Engineer: The target is an acylphosphatase from Bacillota: MERNHLIVHGRVQGVGFRASAKQIADELDITGWAKNKSDGTVEIDAEGEGRQLKQFIDKINEGPTPFAKVQALDITEKEVTNSYDSFRTI
The starting binder is a nanobody: EVQLVESGGGLVQPGGSLTLSCAASGFPFSILTMAWYRQAPGKKRELVAGVNTRGRTYYMDSVKGRFTISRDNAKNSVYLQMNSLRAEDTAVYYCAADPPSEEFNIYWGQGTLVTVSS

Predicted starting complex, target first:
């Protein structure tokens, strides 16, 4: 079990980003949430098994929808302290 | 400058089918990423389906298995085949295009109304 906090920069709002992140998370058994921030970024908190979590992050970095353009991805490892039961868009 | 013209909207019964079309001009079509959005009254516009220049597709969860996006580069067109239509699919459907650019400009059509009436 690992936890990563992501700040996603680029054209990432209004392009189906959070909904697609949920689709990918559900496929990879990743829990947490994705949120649009007022500065135009998407914030993600993700928990899961290390291999699946790495796959999740790779797919996010690729741009998970056709109109998403990820320019930068800030990743911070965090201690697993809150278990989520699903991946939600908030 | 990309210009997009949608067609194919109309009134349809639940369970019925429609095909939406979008003709693009003003830019080389083969390097445009194309998508369909929809907006129901009083709701935010939402991404329904998309297709990139290599044919990779995206669908929102509620339309998977019912809707199919396709592109025909020879006709400069993108299509949305809508099957098993439901009342909640009622919306104005917009064609959208994204040229390769560092500018984050999405080009929009005027929209075509789809009404699913029980």
């Amino acid at each position: 079990m690992e936890r990563n906090h992501l700040i996603v920069h680029g054209r990432v709002q209004g392009v189906g980003f959070r909904a697609s992140a949920k689709q990918i998370a559900d496929e990879l058994d990743i829990t947490g949430w994705a949120k649009n921030k007022s500065d135009g970024t998407v914030e993600i908190d993700a928990e899961g098994e290390g291999r699946q979590l790495k796959q999740f992050i790779d797919k996010i970095n690729e741009g998970p929808t056709p109109f998403a353009k990820v320019q930068a991805l800030d990743i911070t490892e965090k201690e697993v302290t809150n278990s989520y039961d699903s991946f939600r868009t908030i | 400058e990309v210009q997009l013209v949608e067609s194919g909207g109309g009134l349809v019964q639940p369970g019925g089918s429609l095909t939406l079309s979008c003709a693009a001009s003003g830019f080389p079509f083969s390097i445009l990423t194309m998508a369909w959005y929809r907006q129901a009254p009083g709701k935010k516009r939402e991404l329904v389906a998309g297709v990139n220049t290599r044919g990779r597709t995206y669908y929102m969860d509620s339309v998977k298995g019912r809707f199919t996006i396709s592109r025909d580069n020879a006709k400069n067109s993108v299509y949305l085949q809508m099957n098993s239509l439901r009342a909640e699919d009622t919306a104005v459907y917009y064609c959208a295009a994204d040229p390769p650019s560092e500018e984050f400009n999405i080009y929009w059509g005027q929209g075509t109304l789809v009404t699913v009436s029980s």
How does it sit on the target?

Analyst: All structures and outcomes here are computed, not measured, and real binding may differ. Numbering runs sequentially along each chain, without an antibody scheme.

The nanobody surrounds F67, on a target loop, with T33 and A35 of CDR1, framework Y37, and A96, D98 and I106 of CDR3. Binder D98 also forms salt bridges with target R11 and K69, while binder F104 lies across target strand residues G10, R11, K69 and Q71. In CDR2, Y58 rests against target S20, T65 and P66, and nearby binder Y59 and D61 hydrogen-bond to Q23 on a target helix.

Engineer: Taking that as the baseline, what does A35N in CDR1 do?

Analyst: Predicted affinity falls sharply. Alanine's methyl group sits against target F67, and with asparagine the nanobody has no reliable placement. A larger, polar side chain probably fits poorly beside the ring.

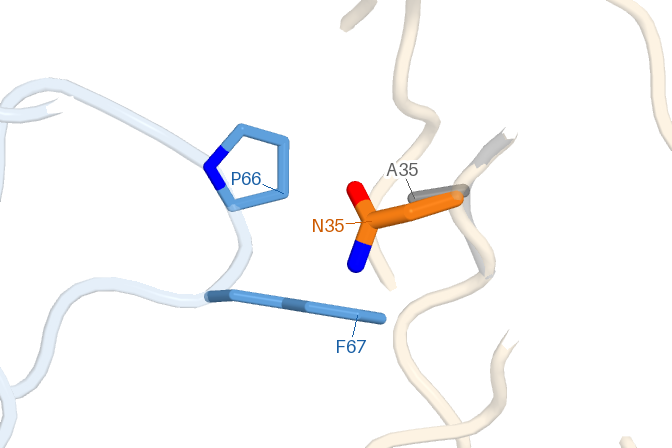
A35N is shown near target P66 and F67, with the old side chain gray, the new one orange and target residues blue. Here and below, any dashes link polar atoms that lie close in one sampled model; only those that persist from model to model count as bonds in the text.

Engineer: What about T33N in CDR1 with N52S in CDR2?

Analyst: The pair is predicted to boost binding and joins the baseline. Binder T33 only rested against target P66 and F67, whereas N33 touches F67 and hydrogen-bonds to the P66 backbone. Binder S52 meets P66, where N52 had no consistent partner. Elsewhere, binder Y58 leaves P66, while R56, E103 and F104 gain hydrogen bonds to target G63, K69 and R11, respectively. Neither mutation can be credited alone.

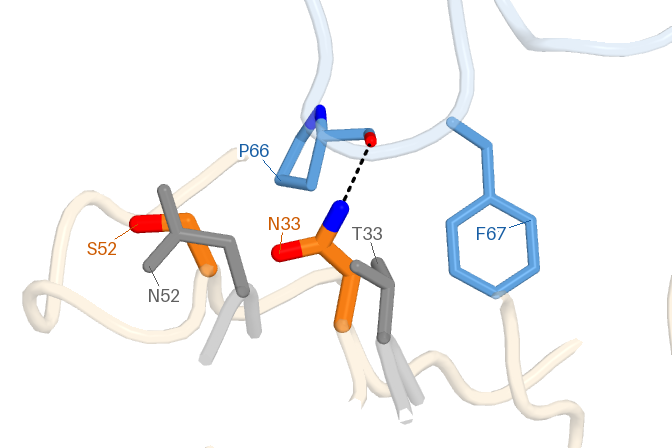
T33N and N52S are shown with target P66 and F67.

Engineer: And A35K in CDR1 with S101Q in CDR3?

Analyst: Predicted affinity decreases greatly. Binder A35 touched target F67, and the S101 backbone bonded to target K69, but now no dependable complex emerges. Crowding by lysine would fit the A35N result, though S101Q may contribute.

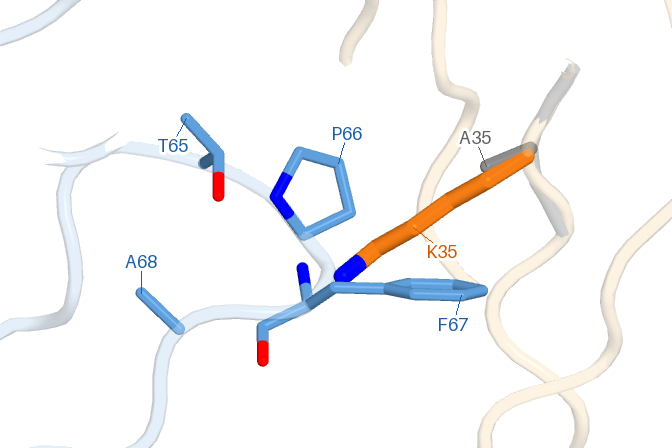
A35K is shown with target T65, P66, F67 and A68.

Engineer: How do E103P and N105G in CDR3 fare?

Analyst: They are predicted to be harmful. The backbone hydrogen bond from binder 103 to target K69 disappears, while position 105 still only grazes target R11. Between them, F104 loses its hold on target G10 and R11. Rigid proline and flexible glycine may together reshape the loop.

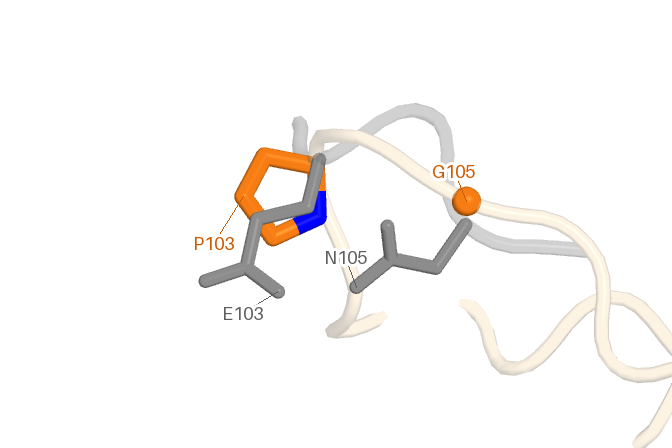
E103P and N105G are shown on the binder.

Engineer: What happens with D98W and I106W, also in CDR3?

Analyst: Predicted affinity falls steeply. Both original residues touched target F67 and R11, and D98 also paired with target K69. The variant cannot be placed with confidence, suggesting that two tryptophans overfill this space.

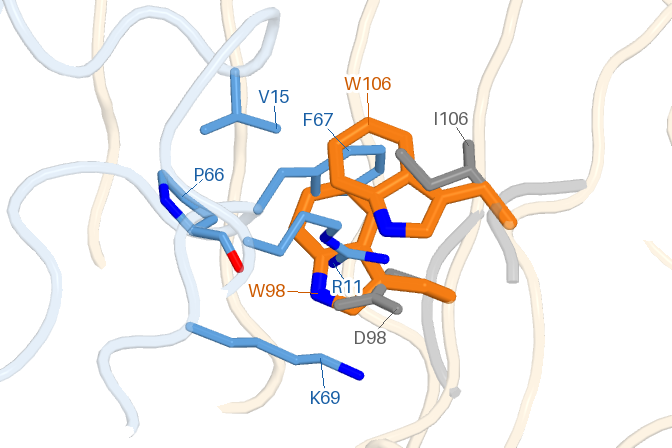
D98W and I106W are shown with target R11, V15, P66, F67 and K69.

Engineer: What does E103F in CDR3 do to this baseline?

Analyst: It is predicted to diminish binding, so E103 stays. Phenylalanine keeps the backbone bond to target K69, but its ring finds no partner. Binder F104 loses contact with target G10 and K69, which may outweigh a new contact between framework L47 and target G16.

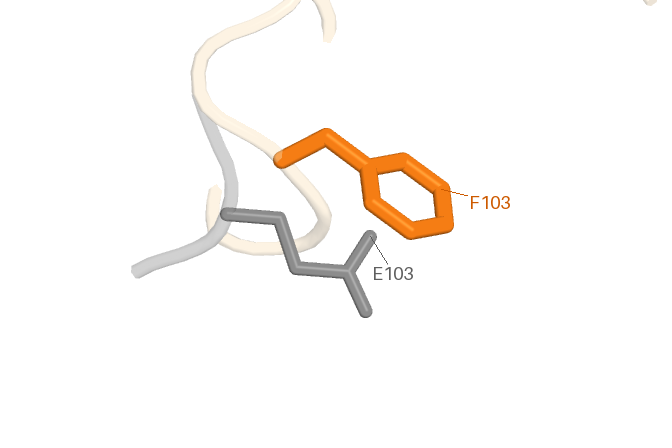
E103F is shown on the binder.

Engineer: And N33D in CDR1?

Analyst: Predicted affinity decreases. Aspartate still touches target F67 but loses the hydrogen bond to the P66 backbone, and binder E103 loses its bond to target K69. Asparagine's amide can donate a hydrogen to a backbone carbonyl, while the similarly shaped aspartate cannot, which is a likely explanation.

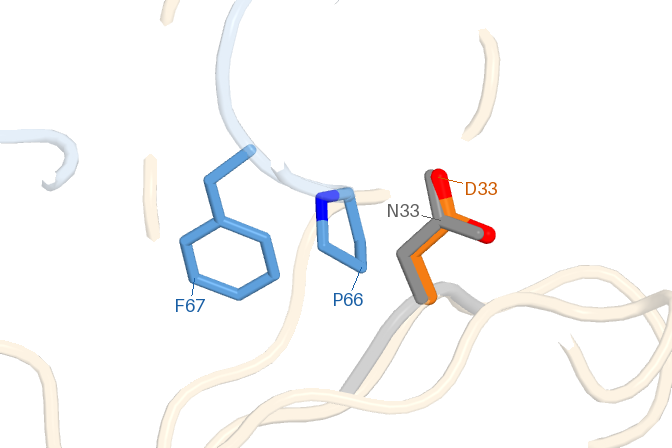
N33D is shown beside target P66 and F67.

Engineer: The next step is D98S in CDR3. What follows?

Analyst: Predicted affinity rises, and S98 enters the baseline. Serine gives up the salt bridges to target R11 and K69, but hydrogen-bonds to R11 and stays against F67. Binder N33 gains packing against target P66, and the N105 backbone gains a bond to R11. Burying a charge means stripping away its water, so a small neutral residue may sit here at lower cost.

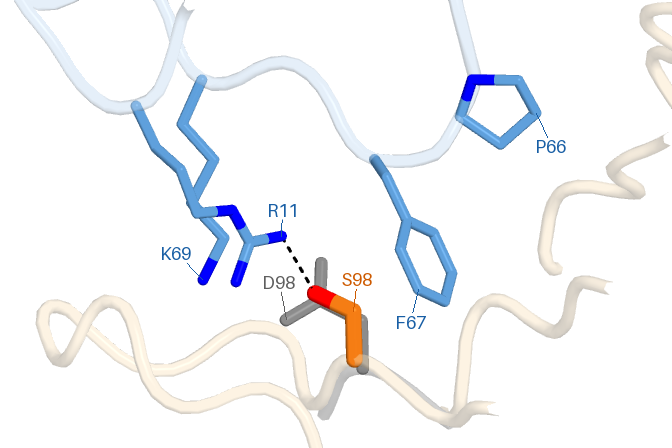
D98S is shown with target R11, P66, F67 and K69.

Engineer: How about N33Y in CDR1?

Analyst: It is predicted to be very harmful. Asparagine fitted against target P66 and F67 and bonded to the backbone there. Tyrosine leaves the binding arrangement uncertain, probably because its ring is too large for that spot.

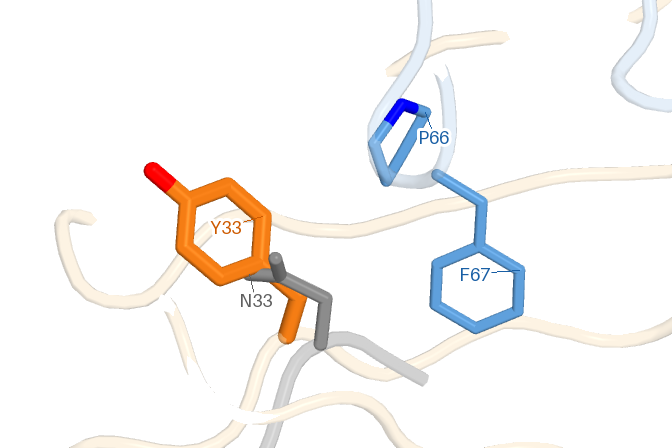
N33Y is shown with target P66 and F67.

Engineer: And F104E in CDR3?

Analyst: There is a large fall in predicted affinity. The backbone bond to target R11 survives, but the ring's packing across target G10, R11, K69 and Q71 is gone, as is binder E103's bond to K69. Even with positive residues nearby, a negative charge apparently cannot replace a broad nonpolar surface.

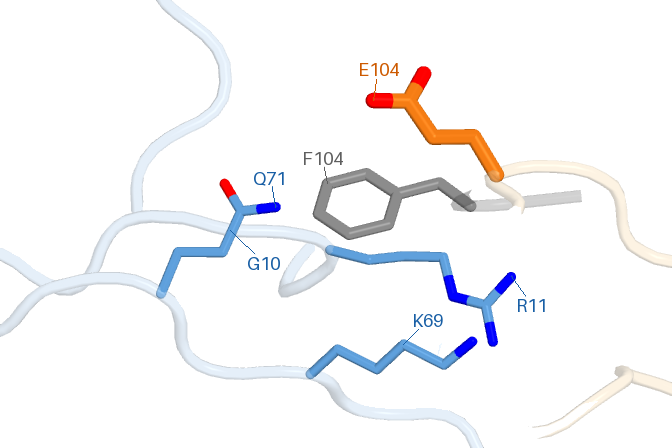
F104E is shown with target G10, R11, K69 and Q71.

Engineer: What comes of N33F in CDR1 with Y58Q in CDR2?

Analyst: Together they are predicted to diminish binding severely, and no trustworthy complex results. Phenylalanine cannot make N33's side-chain bond to target P66, and glutamine removes the ring that lay on target S20 and T65. Either or both could be responsible.

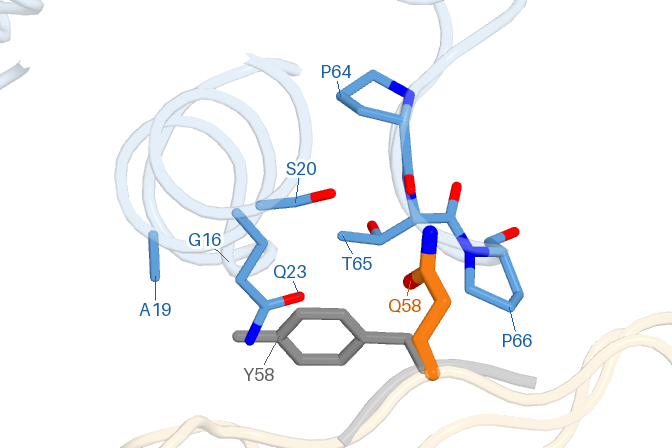
Y58Q is shown with target residues including S20, Q23, T65 and P66.

Engineer: What about R56I in CDR2?

Analyst: Predicted affinity falls. Arginine reached the backbone of target G63 with a hydrogen bond, whereas isoleucine merely brushes target P66. This position seems to benefit from a long hydrogen-bond donor.

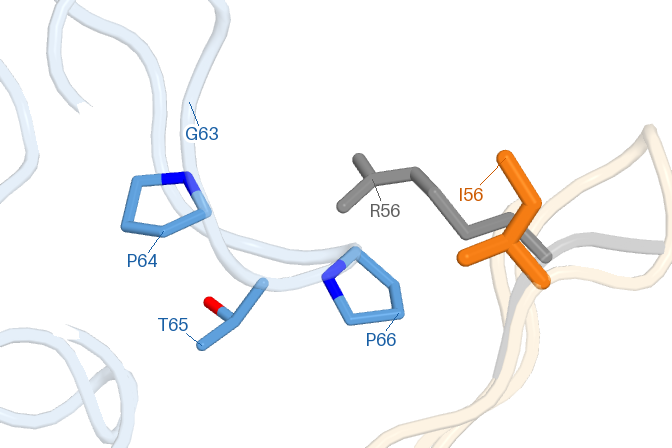
R56I is shown with target G63, P64, T65 and P66.

Engineer: And P100Q with N105Y in CDR3?

Analyst: Predicted affinity decreases markedly. Binder position 100 hardly reaches target K69 either way. Position 105 loses its backbone bond to target R11, and binder F104 stops packing against G10 and R11. The original residues may help shape the loop, though this step cannot separate their roles.

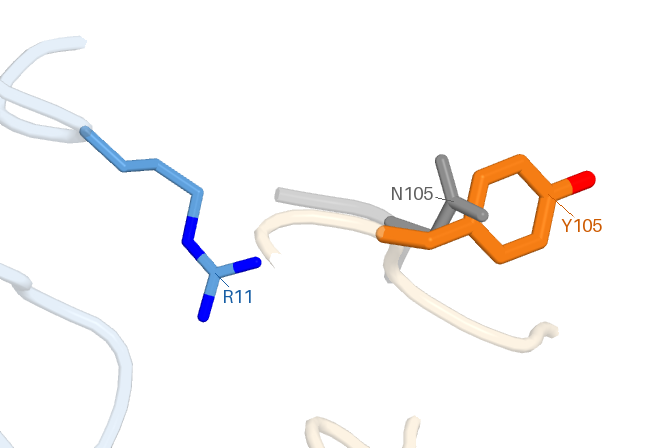
N105Y is shown beside target R11.

Engineer: How does Y58I in CDR2 do?

Analyst: It is predicted to be strongly harmful. Tyrosine covered target S20 and T65, and with isoleucine the nanobody finds no convincing position. Hydrophobicity alone seems insufficient, as a short, branched chain lacks the ring's reach and flat face.

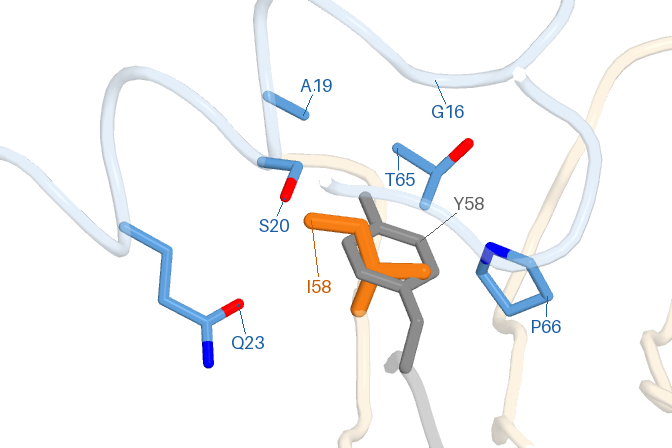
Y58I is shown with target G16, A19, S20, Q23, T65 and P66.

Engineer: What does E103F in CDR3 do to the current baseline?

Analyst: Predicted affinity increases, and F103 is carried forward. Glutamate offered only a backbone bond to target K69. Phenylalanine now lies against target G10, K69 and Q71 and bonds through its backbone to R11, taking over much of binder F104's role. Binder E102 replaces S101 as a backbone partner for K69.

The baseline on which this mutation was predicted to be harmful differed only in having D98, so S98 plausibly lets the loop settle in a way that brings the new ring to the target.

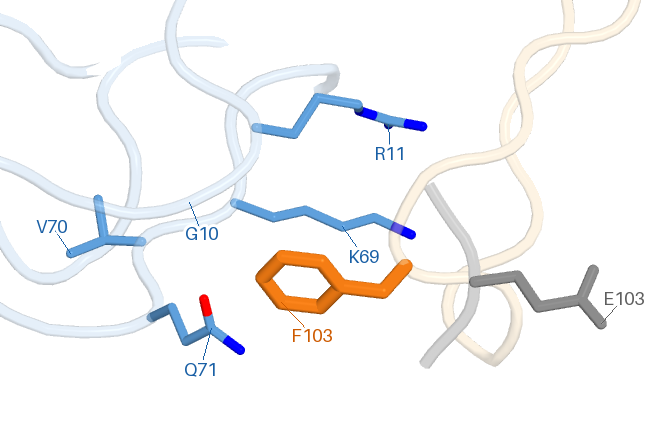
E103F is shown with target G10, R11, K69, V70 and Q71.

Engineer: And N33R in CDR1 with Y59R in CDR2?

Analyst: Predicted affinity falls substantially. Binder R33 still touches target P66 and F67, but loses the hydrogen bond and brings positive charge close to target K69, where repulsion is likely. Binder 59 keeps its backbone bond to target Q23, while D61 gains packing there and S52 leaves P66. The contacts point toward R33, but Y59R may share the cost.

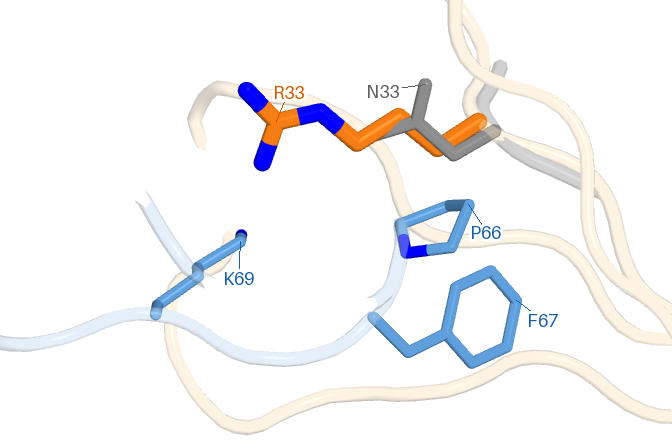
N33R is shown with target P66, F67 and K69.

Engineer: Which design comes out best overall?

Analyst: The one carrying T33N, N52S, D98S and E103F, with a confidently modelled interface and predicted affinity far above the start: EVQLVESGGGLVQPGGSLTLSCAASGFPFSILNMAWYRQAPGKKRELVAGVSTRGRTYYMDSVKGRFTISRDNAKNSVYLQMNSLRAEDTAVYYCAASPPSEFFNIYWGQGTLVTVSS

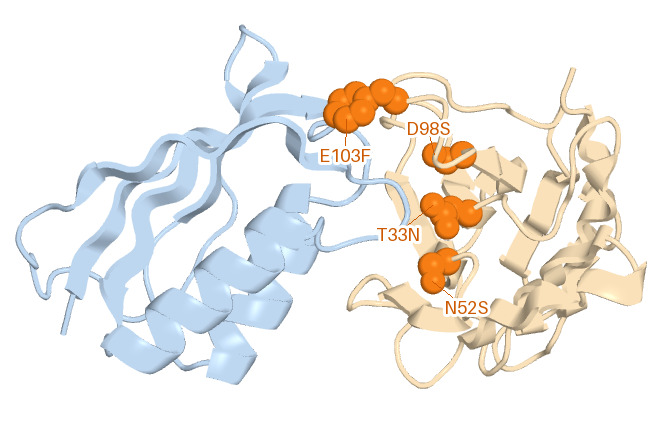
The whole final complex is shown with the target pale blue, the binder pale orange and side chains that differ from the start as orange spheres.

Engineer: What does this target want from a binder?

Analyst: The predictions favor a snug pocket around target F67, lined by binder A35, Y37, A96 and I106. Beside it, they favor compact, neutral hydrogen-bonding residues: N33 for the target P66 backbone and S98 for target R11. In CDR2, they favor the Y58 ring against target S20, Q23 and T65, and arginine over isoleucine at 56.

Along the target strands, they favor phenylalanine at binder 104 and, when S98 is present, at 103, with the CDR3 backbone bonding to target R11 and K69.

They argue against extra bulk around the F67 pocket, either charge at binder 33, losing the rings at 58 or 104, and CDR3 mutations that disturb the loop's fit along those strands.